The target was a DUF1570 domain-containing protein.

Target sequence: MNMNKFLLLIFSNLISLSLYAQYVDINFVNCKISETEQKKIEKLIAYERMFCNEIFETRENITAPVKINLYGKSKDYRAAQKTYSAPVNSTGFYIAAINEAFVYKSSDFISVALHEASHSIFQFNFKKSPKWLNEGLAEFFETLDFDSEGNLYSYPQSGRIKSIKAGIDSKDTERLKNFFKIYSGSFYGHDIDDNYNTAYSVIYFFIKSKRTDLLKKIIKLNTQGYDTEKAIELTFGSFNSFEERYKLFYKYHQ

Starting nanobody, numbered sequentially along the chain: QWQLVESGGGLVQAGGSLRLSCTASGFTFSIYRMGWYRQTAGNEREWVAFITRGGGTTYADSVKGRFTISRDNAKNTVYLQMNSLKPEDTAVYYCAAGLSHAHYGSWGQGTPVTVSS

Computed backbone of the complex, before any changes:
């Protein structure tokens, strides 16, 4: 339970979990889920709210509205994709203009719901956030689950980690710096899988290495108008200092 | 970098069966979500079947009960067993791999399937 100590510390300082869960609106479209599944979604989204309280140094995420449209039939979900011009190869998407998540009830739909719902909570705190931060946190949140004893944990996305480790000593020495220069539209472009891998890996580095206080500082600087490269420089003393720690972490991480 | 190669397509009579294969190279297959998609002339690709890295499966309504997705991680291969084929199953079939539910980054070149009446 490598990350449970951090998450447990956050929750020991926060409002009751049942109070946080009251602001999840699930619209079922030709769809049924068990009471256990619904309570699991609501409880895990409550943990997302509490995490965002810590990261944004606020208590207001209890009121962040979350609406999930959950589809049991592929035809109905495909119609929603067409209505909102969502990618045909998605099994979930979020529409910021209406603050609604759309999820197909696939075999992994709870993870998908956690990812898409996190955009509602993050948008509540930071509307013009860098895509690496928004999508990186969403990729982390989709890994939240309960072990057989009911304890919260997050599983590592081994595929993304292996991809990052395979390239950590590559000749592309400017990759990470150039990644933080990517404009919003380009994030979802040609290199989308690599961009998702890198975004996840930056968030995973901060959380797993117990540097969440530094992540909070970077986020605060972003909200004050600093770009990510400058925020990293101000936080670590130089971008090279951050990059050295990041590369060392992945070189020796299992 | 990494490649996906589909095979097993062809011409088959309605009610018949085909087994499609998609072999991956250049990445760690076992940790990827794998999907099958199909495309008819003049239309967008549509999702057919999906398998998680843990083996959980999900199917489009139009193929549920007739198609079975499976994976063999030792062979870096995902399969689509297509039974009780109908003329409306005629399409080019693509496999895709990705770590994100929002978009799959890599596609194979596709394998054509024709179901005659």
């Amino acid at each position: 339970m490598n990350m449970n100590k951090f998450l447990l510390l956050i929750f020991s300082n926060l409002i009751s979990l049942s109070l946080y869960a009251q602001y999840v609106d699930i619209n079922f479209v030709n769809c049924k889920i068990s009471e256990t599944e619904q309570k699991k979604i609501e409880k895990l989204i409550a943990y997302e709210r509490m995490f965002c309280n810590e990261i944004f140094e606020t208590r207001e995420n209890i009121t962040a509205p979350v609406k999930i449209n959950l589809y049991g039939k592929s035809k109905d979900y495909r119609a929603a994709q067409k209505t909102y011009s969502a990618p045909v190869n998605s099994t979930g998407f979020y529409i910021a203009a209406i603050n609604e998540a759309f999820v197909y009830k696939s075999s992994d739909f709870i993870s998908v719901a956690l990812h898409e719902a996190s955009h509602s909570i993050f948008q509540f705190n930071f509307k013009k956030s860098p895509k690496w931060l928004n999508e990186g946190l969403a990729e982390f949140f989709e890994t939240l689950d309960f072990d057989s004893e009911g304890n919260l944990y997050s599983y590592p996305q081994s595929g993304r980690i292996k991809s990052i480790k395979a390239g950590i000593d590559s000749k592309d020495t400017e990759r990470l710096k150039n990644f933080f220069k990517i404009y919003s539209g380009s994030f979802y472009g040609h290199d989308i899988d690599d961009n998702y891998n890198t975004a996840y890996s930056v968030i995973y580095f901060f959380i797993k290495s117990k540097r969440t206080d530094l992540l909070k500082k970077i986020i605060k600087l972003n909200t004050q108008g600093y770009d990510t490269e400058k925020a990293i420089e101000l936080t670590f003393g130089s971008f090279n200092s951050f990059e050295e720690r990041y590369k060392l972490f992945y070189k020796y991480h299992q | 970098q990494w490649q996906l190669v589909e095979s097993g397509g062809g011409l088959v009579q309605a009610g018949g069966s085909l087994r499609l294969s998609c072999t991956a190279s250049g990445f760690t297959f076992s940790i990827y979500r794998m999907g099958w998609y199909r495309q008819t002339a003049g239309n967008e690709r549509e999702w057919v079947a999906f398998i998680t890295r843990g083996g959980g499966t999900t199917y489009a309504d139009s193929v549920k009960g007739r198609f079975t997705i499976s994976r063999d991680n030792a062979k870096n291969t995902v399969y689509l067993q297509m039974n009780s084929l109908k003329p409306e199953d005629t399409a080019v079939y693509y496999c895709a791999a990705g770590l994100s539910h929002a978009h799959y980054g890599s596609w194979g070149q596709g394998t054509p399937v024709t179901v005659s009446s």

All structures and binding changes described here were predicted by computation, not measured.

The T58V+S100Q replacements, in CDR2 and CDR3, decreased the binder's predicted affinity. Neither the starting design nor this variant could be placed reliably on the target, so no contact explained the decline.

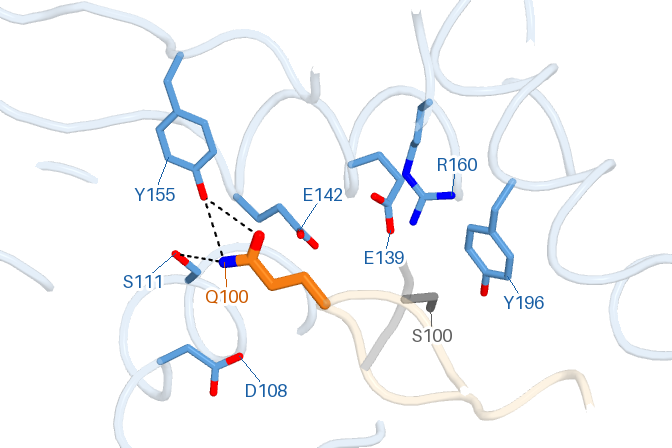
S100Q near target D108, E139, E142 and R160, with the old side chain gray, the new one orange and target residues blue. Each close-up shows one of several predicted models, with close polar atoms joined by dashes; a bond that most other predictions lack is treated as absent in the text.

R33H+T57H, in CDR1 and CDR2, appeared detrimental to modelled binding. The binder's placement remained uncertain, and the effects of the two histidines could not be separated.

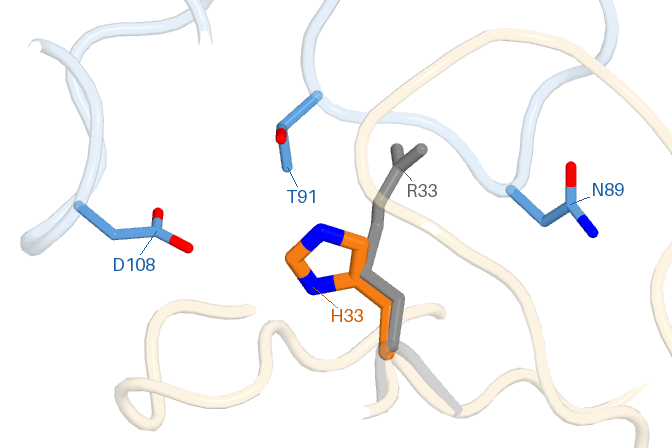
R33H near target N89, T91 and D108, with the old binder laid onto the new pose.

With R33H alone, predicted affinity fell. Losing the long, positively charged arginine was therefore unfavorable in itself, although no dependable structure showed why.

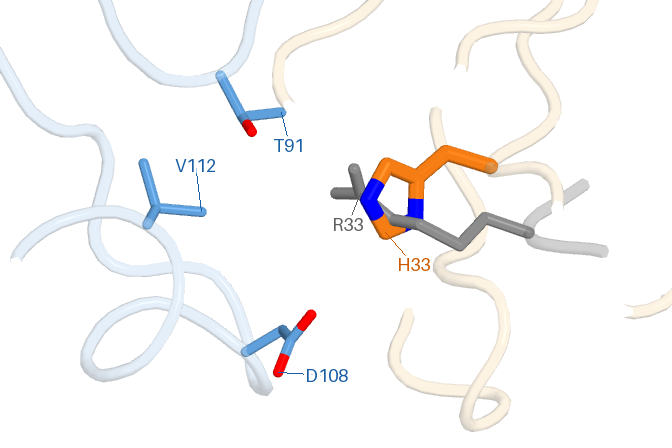
R33H near target T91, D108 and V112.

Following Y32L+G56R, the complex showed impaired binding in the prediction. The pair removed an aromatic ring from CDR1 and put a large, charged residue in place of a flexible CDR2 glycine. The pose was still unresolved, and the starting design remained the running best.

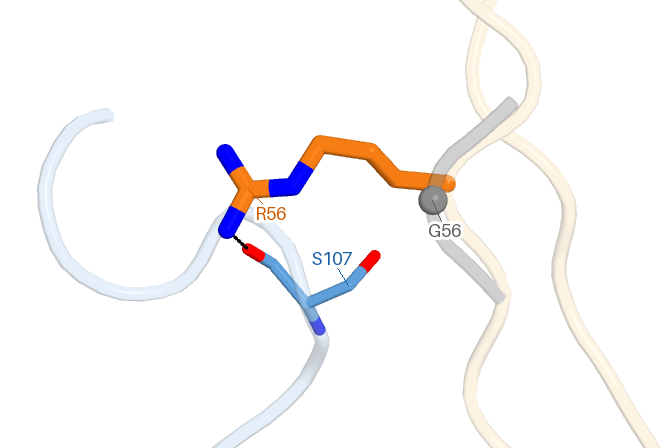
G56R near target S107.

Within CDR2, G54K increased the binder's predicted affinity and became the running best. The binder could now be placed on the target, but its new lysine had no consistent partner there, so direct contacts did not explain the gain.

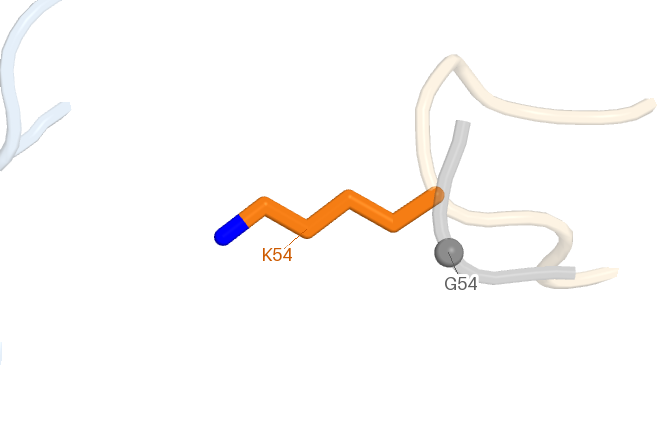
G54K, with no target residue close enough to be drawn.

R53Y, next door in CDR2, appeared inconsequential for computed binding and was not kept. The arginine had formed a salt bridge with target E142 and a hydrogen bond to target Y155, whereas the tyrosine made no lasting contact. New interactions may have compensated: binder H101 hydrogen-bonded to target E142, and binder W107 settled against target N89.

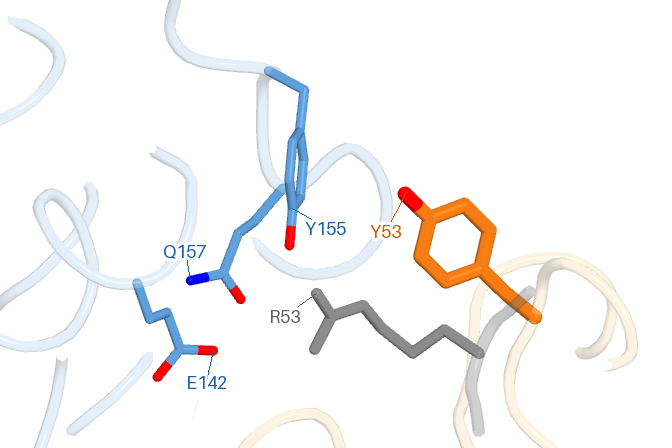
R53Y near target E142, Y155 and Q157.

With T52S+S100H, predicted affinity rose sharply, and both replacements joined the running best. In CDR2, serine lay against target D108 as threonine had. In CDR3, the old serine had only grazed target H115, E139 and E142, while the histidine rested against target H115 and hydrogen-bonded to E116. Binder F27 and T28 also engaged target D193, and binder R33 reached target V112. A larger polar side chain plausibly suited the acidic surroundings of position 100, but neither replacement was tested alone.

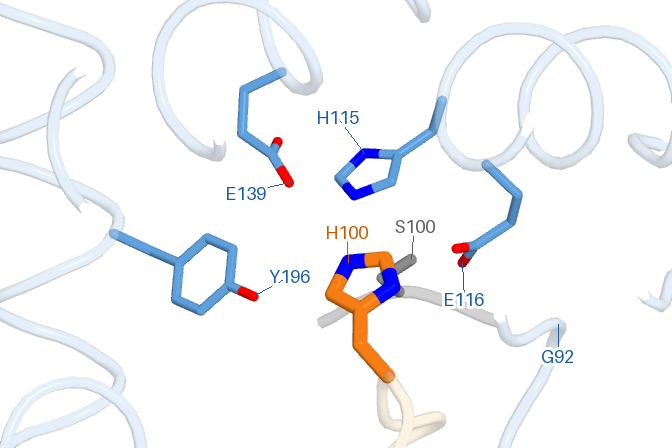
S100H near target G92, H115, E116 and E139, with the old binder laid onto the new pose.

Following F27R in CDR1, the modelled complex showed impaired binding. The phenylalanine's packing against target D193 gave way to a salt bridge with target D194. The binder shifted, losing the hydrogen bonds from its T28 to target D193 and the contact of its I31 with target R160. The new charge pair apparently did not repay this rearrangement.

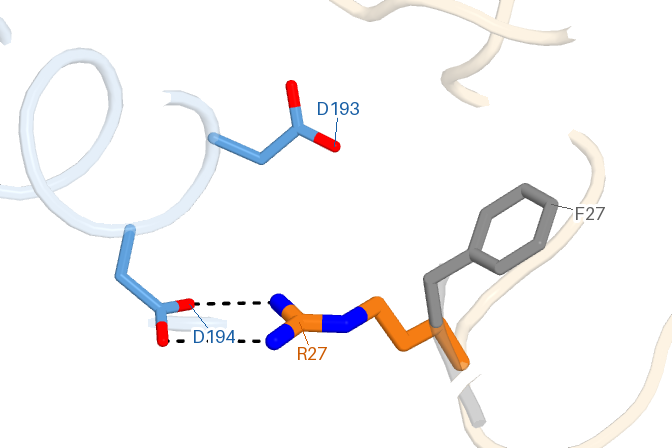
F27R near target D193 and D194, with the old binder laid onto the new pose.

The S52K replacement greatly decreased predicted affinity. Serine had sat against target D108, which might seem a natural partner for lysine, yet the variant had no reliable placement at all. Since serine and threonine both fitted here, the site probably lacked room for a long side chain.

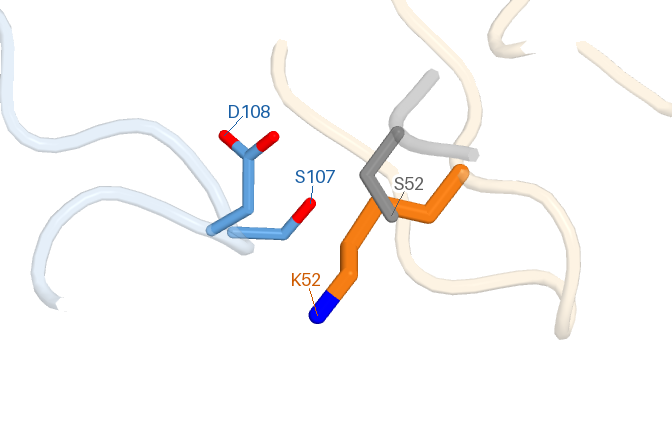
S52K near target S107 and D108.

H100G appeared detrimental to predicted binding. The glycine backbone hydrogen-bonded to target T91 and G92, but the histidine's contacts with target H115 and E116 vanished, and binder R33 lost its packing against target T91 and V112. Backbone bonds seemed an incomplete substitute for a side chain that reached the target helix.

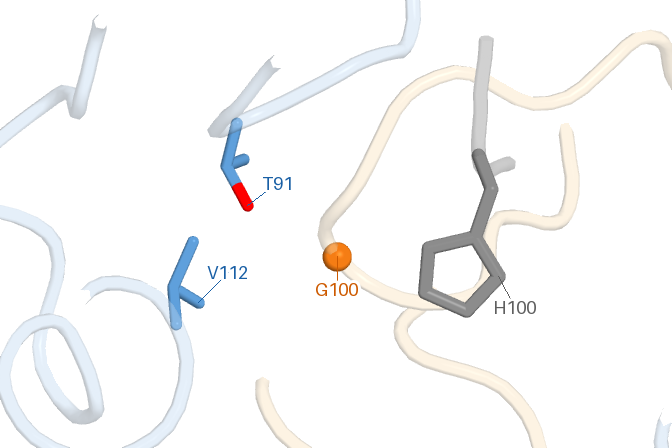
H100G near target T91 and V112, with the old binder laid onto the new pose.

With I31Y+R33F in CDR1, computed affinity fell steeply. The tyrosine kept the isoleucine's contacts with target G159 and R160 and added a hydrogen bond to target Q157. The phenylalanine, however, only brushed target N89 and T91, forfeiting the arginine's salt bridges to target D108 and E142. The pose shifted, and binder F27 and T28 let go of target D193. Lost charge pairing was a likely cause, though bulk at position 31 may have contributed.

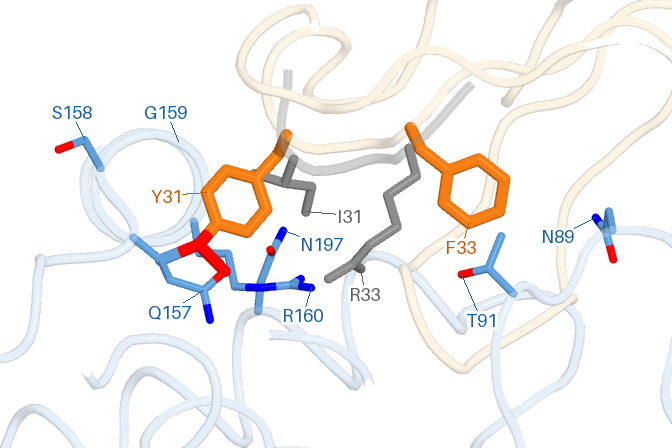
I31Y+R33F near target N89, T91, Q157, G159 and R160.

Following R33Y, the complex showed severely impaired binding in the prediction. Tyrosine lay along the target loop from N89 to T91 and hydrogen-bonded to the N89 backbone. Being neutral, it could not replace the salt bridges to target D108 and E142, which suggested that charge mattered more here than packing.

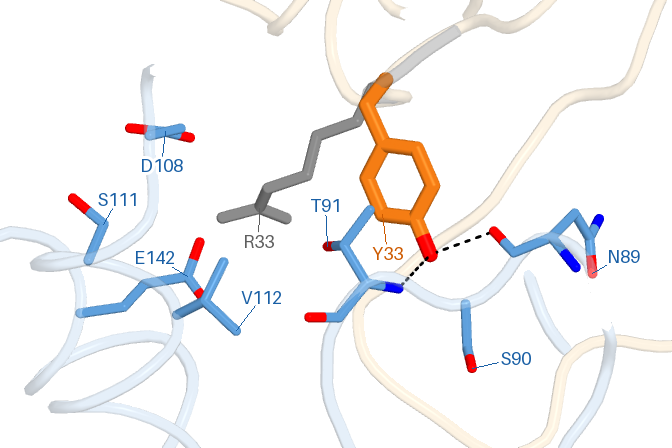
R33Y near target N89, S90, T91, D108 and E142.

F27H+H100R did not appreciably alter predicted affinity, and the pair was not carried forward. Binder H27 only skimmed target D193 and D194, and binder T28 lost its hydrogen bonds to D193. Binder R100 stayed against target H115, hydrogen-bonded to it, and traded the bond to target E116 for a salt bridge with E142. A gain in CDR3 may have offset a loss in CDR1, or both replacements may simply have been tolerated.

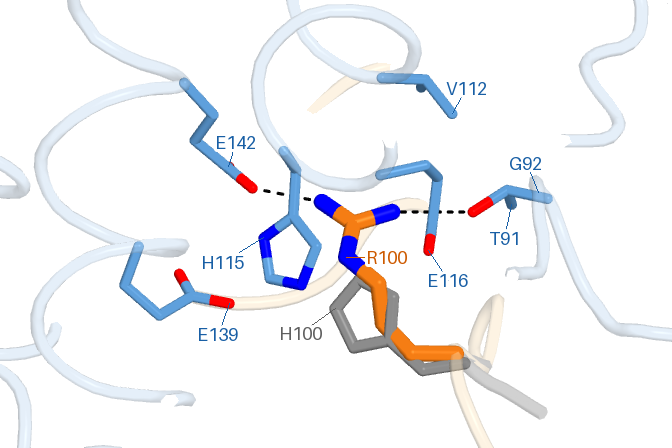
H100R near target H115, E116, E139 and E142.

S52T+H103L appeared strongly detrimental to modelled binding. Threonine preserved the contact with target D108. In CDR3, the histidine had hydrogen-bonded to the backbone of target Y188 and leaned on target I192, whereas the leucine turned to target N89. The binder moved, and its F27 and T28 parted from target D193. Either the loss of a polar anchor or the restored methyl group at position 52 could have been responsible.

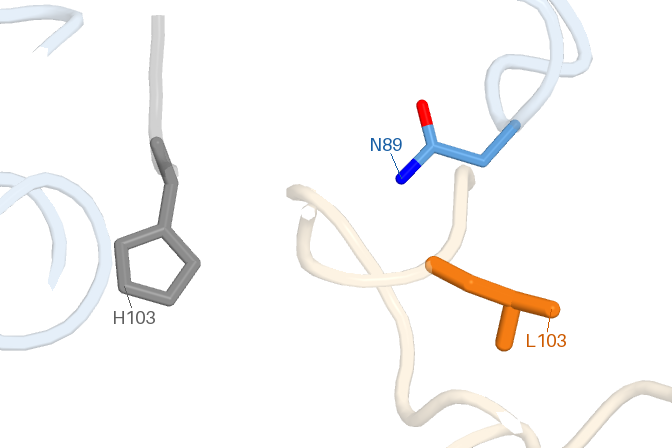
H103L near target N89, with the old binder laid onto the new pose.

With R33H, now made in the current running best, predicted affinity fell sharply. Histidine still touched target D108 but formed neither salt bridge and no longer packed against target T91 or V112. Shorter and mostly uncharged, it presumably could not span the two carboxylates, a limitation consistent with the phenylalanine and tyrosine variants.

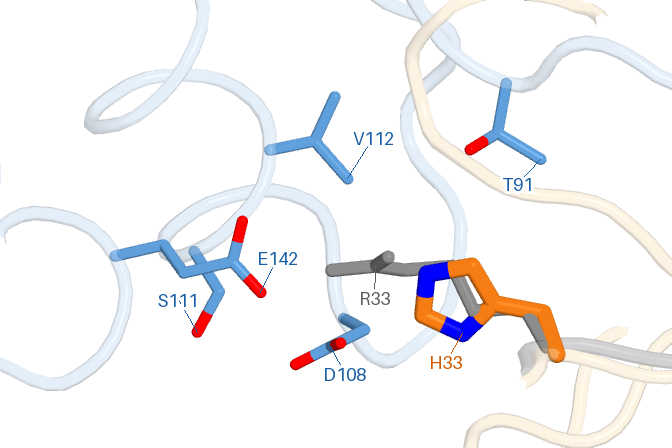
R33H near target T91, D108, V112 and E142.

Following I31V, the complex showed greatly improved binding in the prediction, and this variant became the running best. Valine, one carbon smaller, nestled against target G159 and R160 just as isoleucine had, while binder L99 lost packing with target N89 and a backbone hydrogen bond with target T91. The contacts did not explain so large a gain, although a smaller residue may have fitted the helix surface more easily.

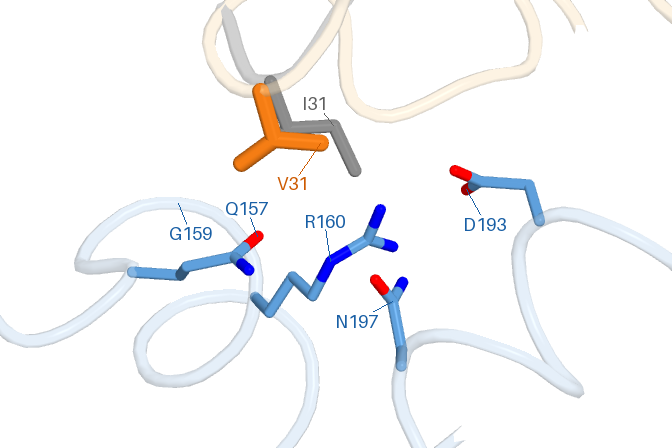
I31V near target Q157, G159, R160 and D193.

The V31S replacement left predicted affinity essentially unaltered, and valine was retained. Serine gave up the contact with target G159 but stayed against target R160 and hydrogen-bonded to its backbone. Small size thus seemed more important at this position than hydrophobicity.

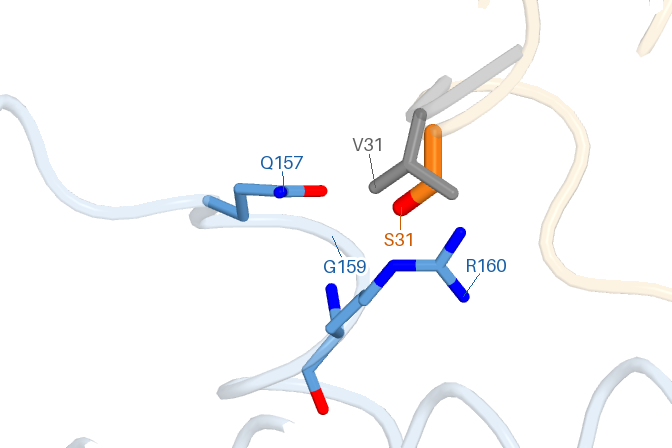
V31S near target Q157, G159 and R160.

The best design overall carried I31V+T52S+G54K+S100H. It was predicted to bind far better than the starting nanobody, through a confidently modelled interface.

Final sequence: QWQLVESGGGLVQAGGSLRLSCTASGFTFSVYRMGWYRQTAGNEREWVAFISRKGGTTYADSVKGRFTISRDNAKNTVYLQMNSLKPEDTAVYYCAAGLHHAHYGSWGQGTPVTVSS

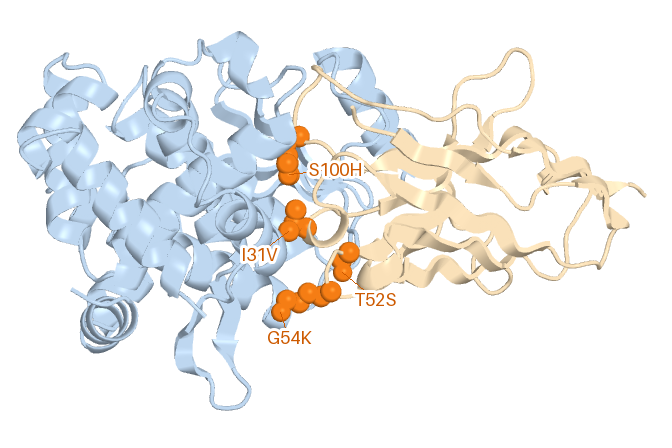
The final complex, with the target pale blue, the binder pale orange and the side chains that differ from the start shown as orange spheres.

Taken together, the predictions favored a binder that met the target's acidic residues with well-placed positive charges and hydrogen-bond donors. The clearest preference was arginine at binder position 33, bridging target D108 and E142. Binder position 100 suited a polar side chain long enough to reach target H115 and a nearby glutamate, with histidine retained and arginine a possible alternative. Small residues were favored at binder position 31, valine or serine against target R160, and at position 52, serine against target D108. Lysine was preferred to glycine at binder position 54, where it ultimately lay against target Y155.

Around this center, binder F27, T28 and Y32 gathered on target D193. The binder's framework also took part, with Y37 and W107 against target V88 and N89, E44 paired with target R78 and K82, and D61 paired with target K73, although these framework positions were never varied. The predictions argued against aromatic residues at binder position 33, lysine at 52, glycine at 100 and arginine at 27. They also disfavored tyrosine at 31 and leucine at 103, with less certainty because each was tried only alongside another replacement.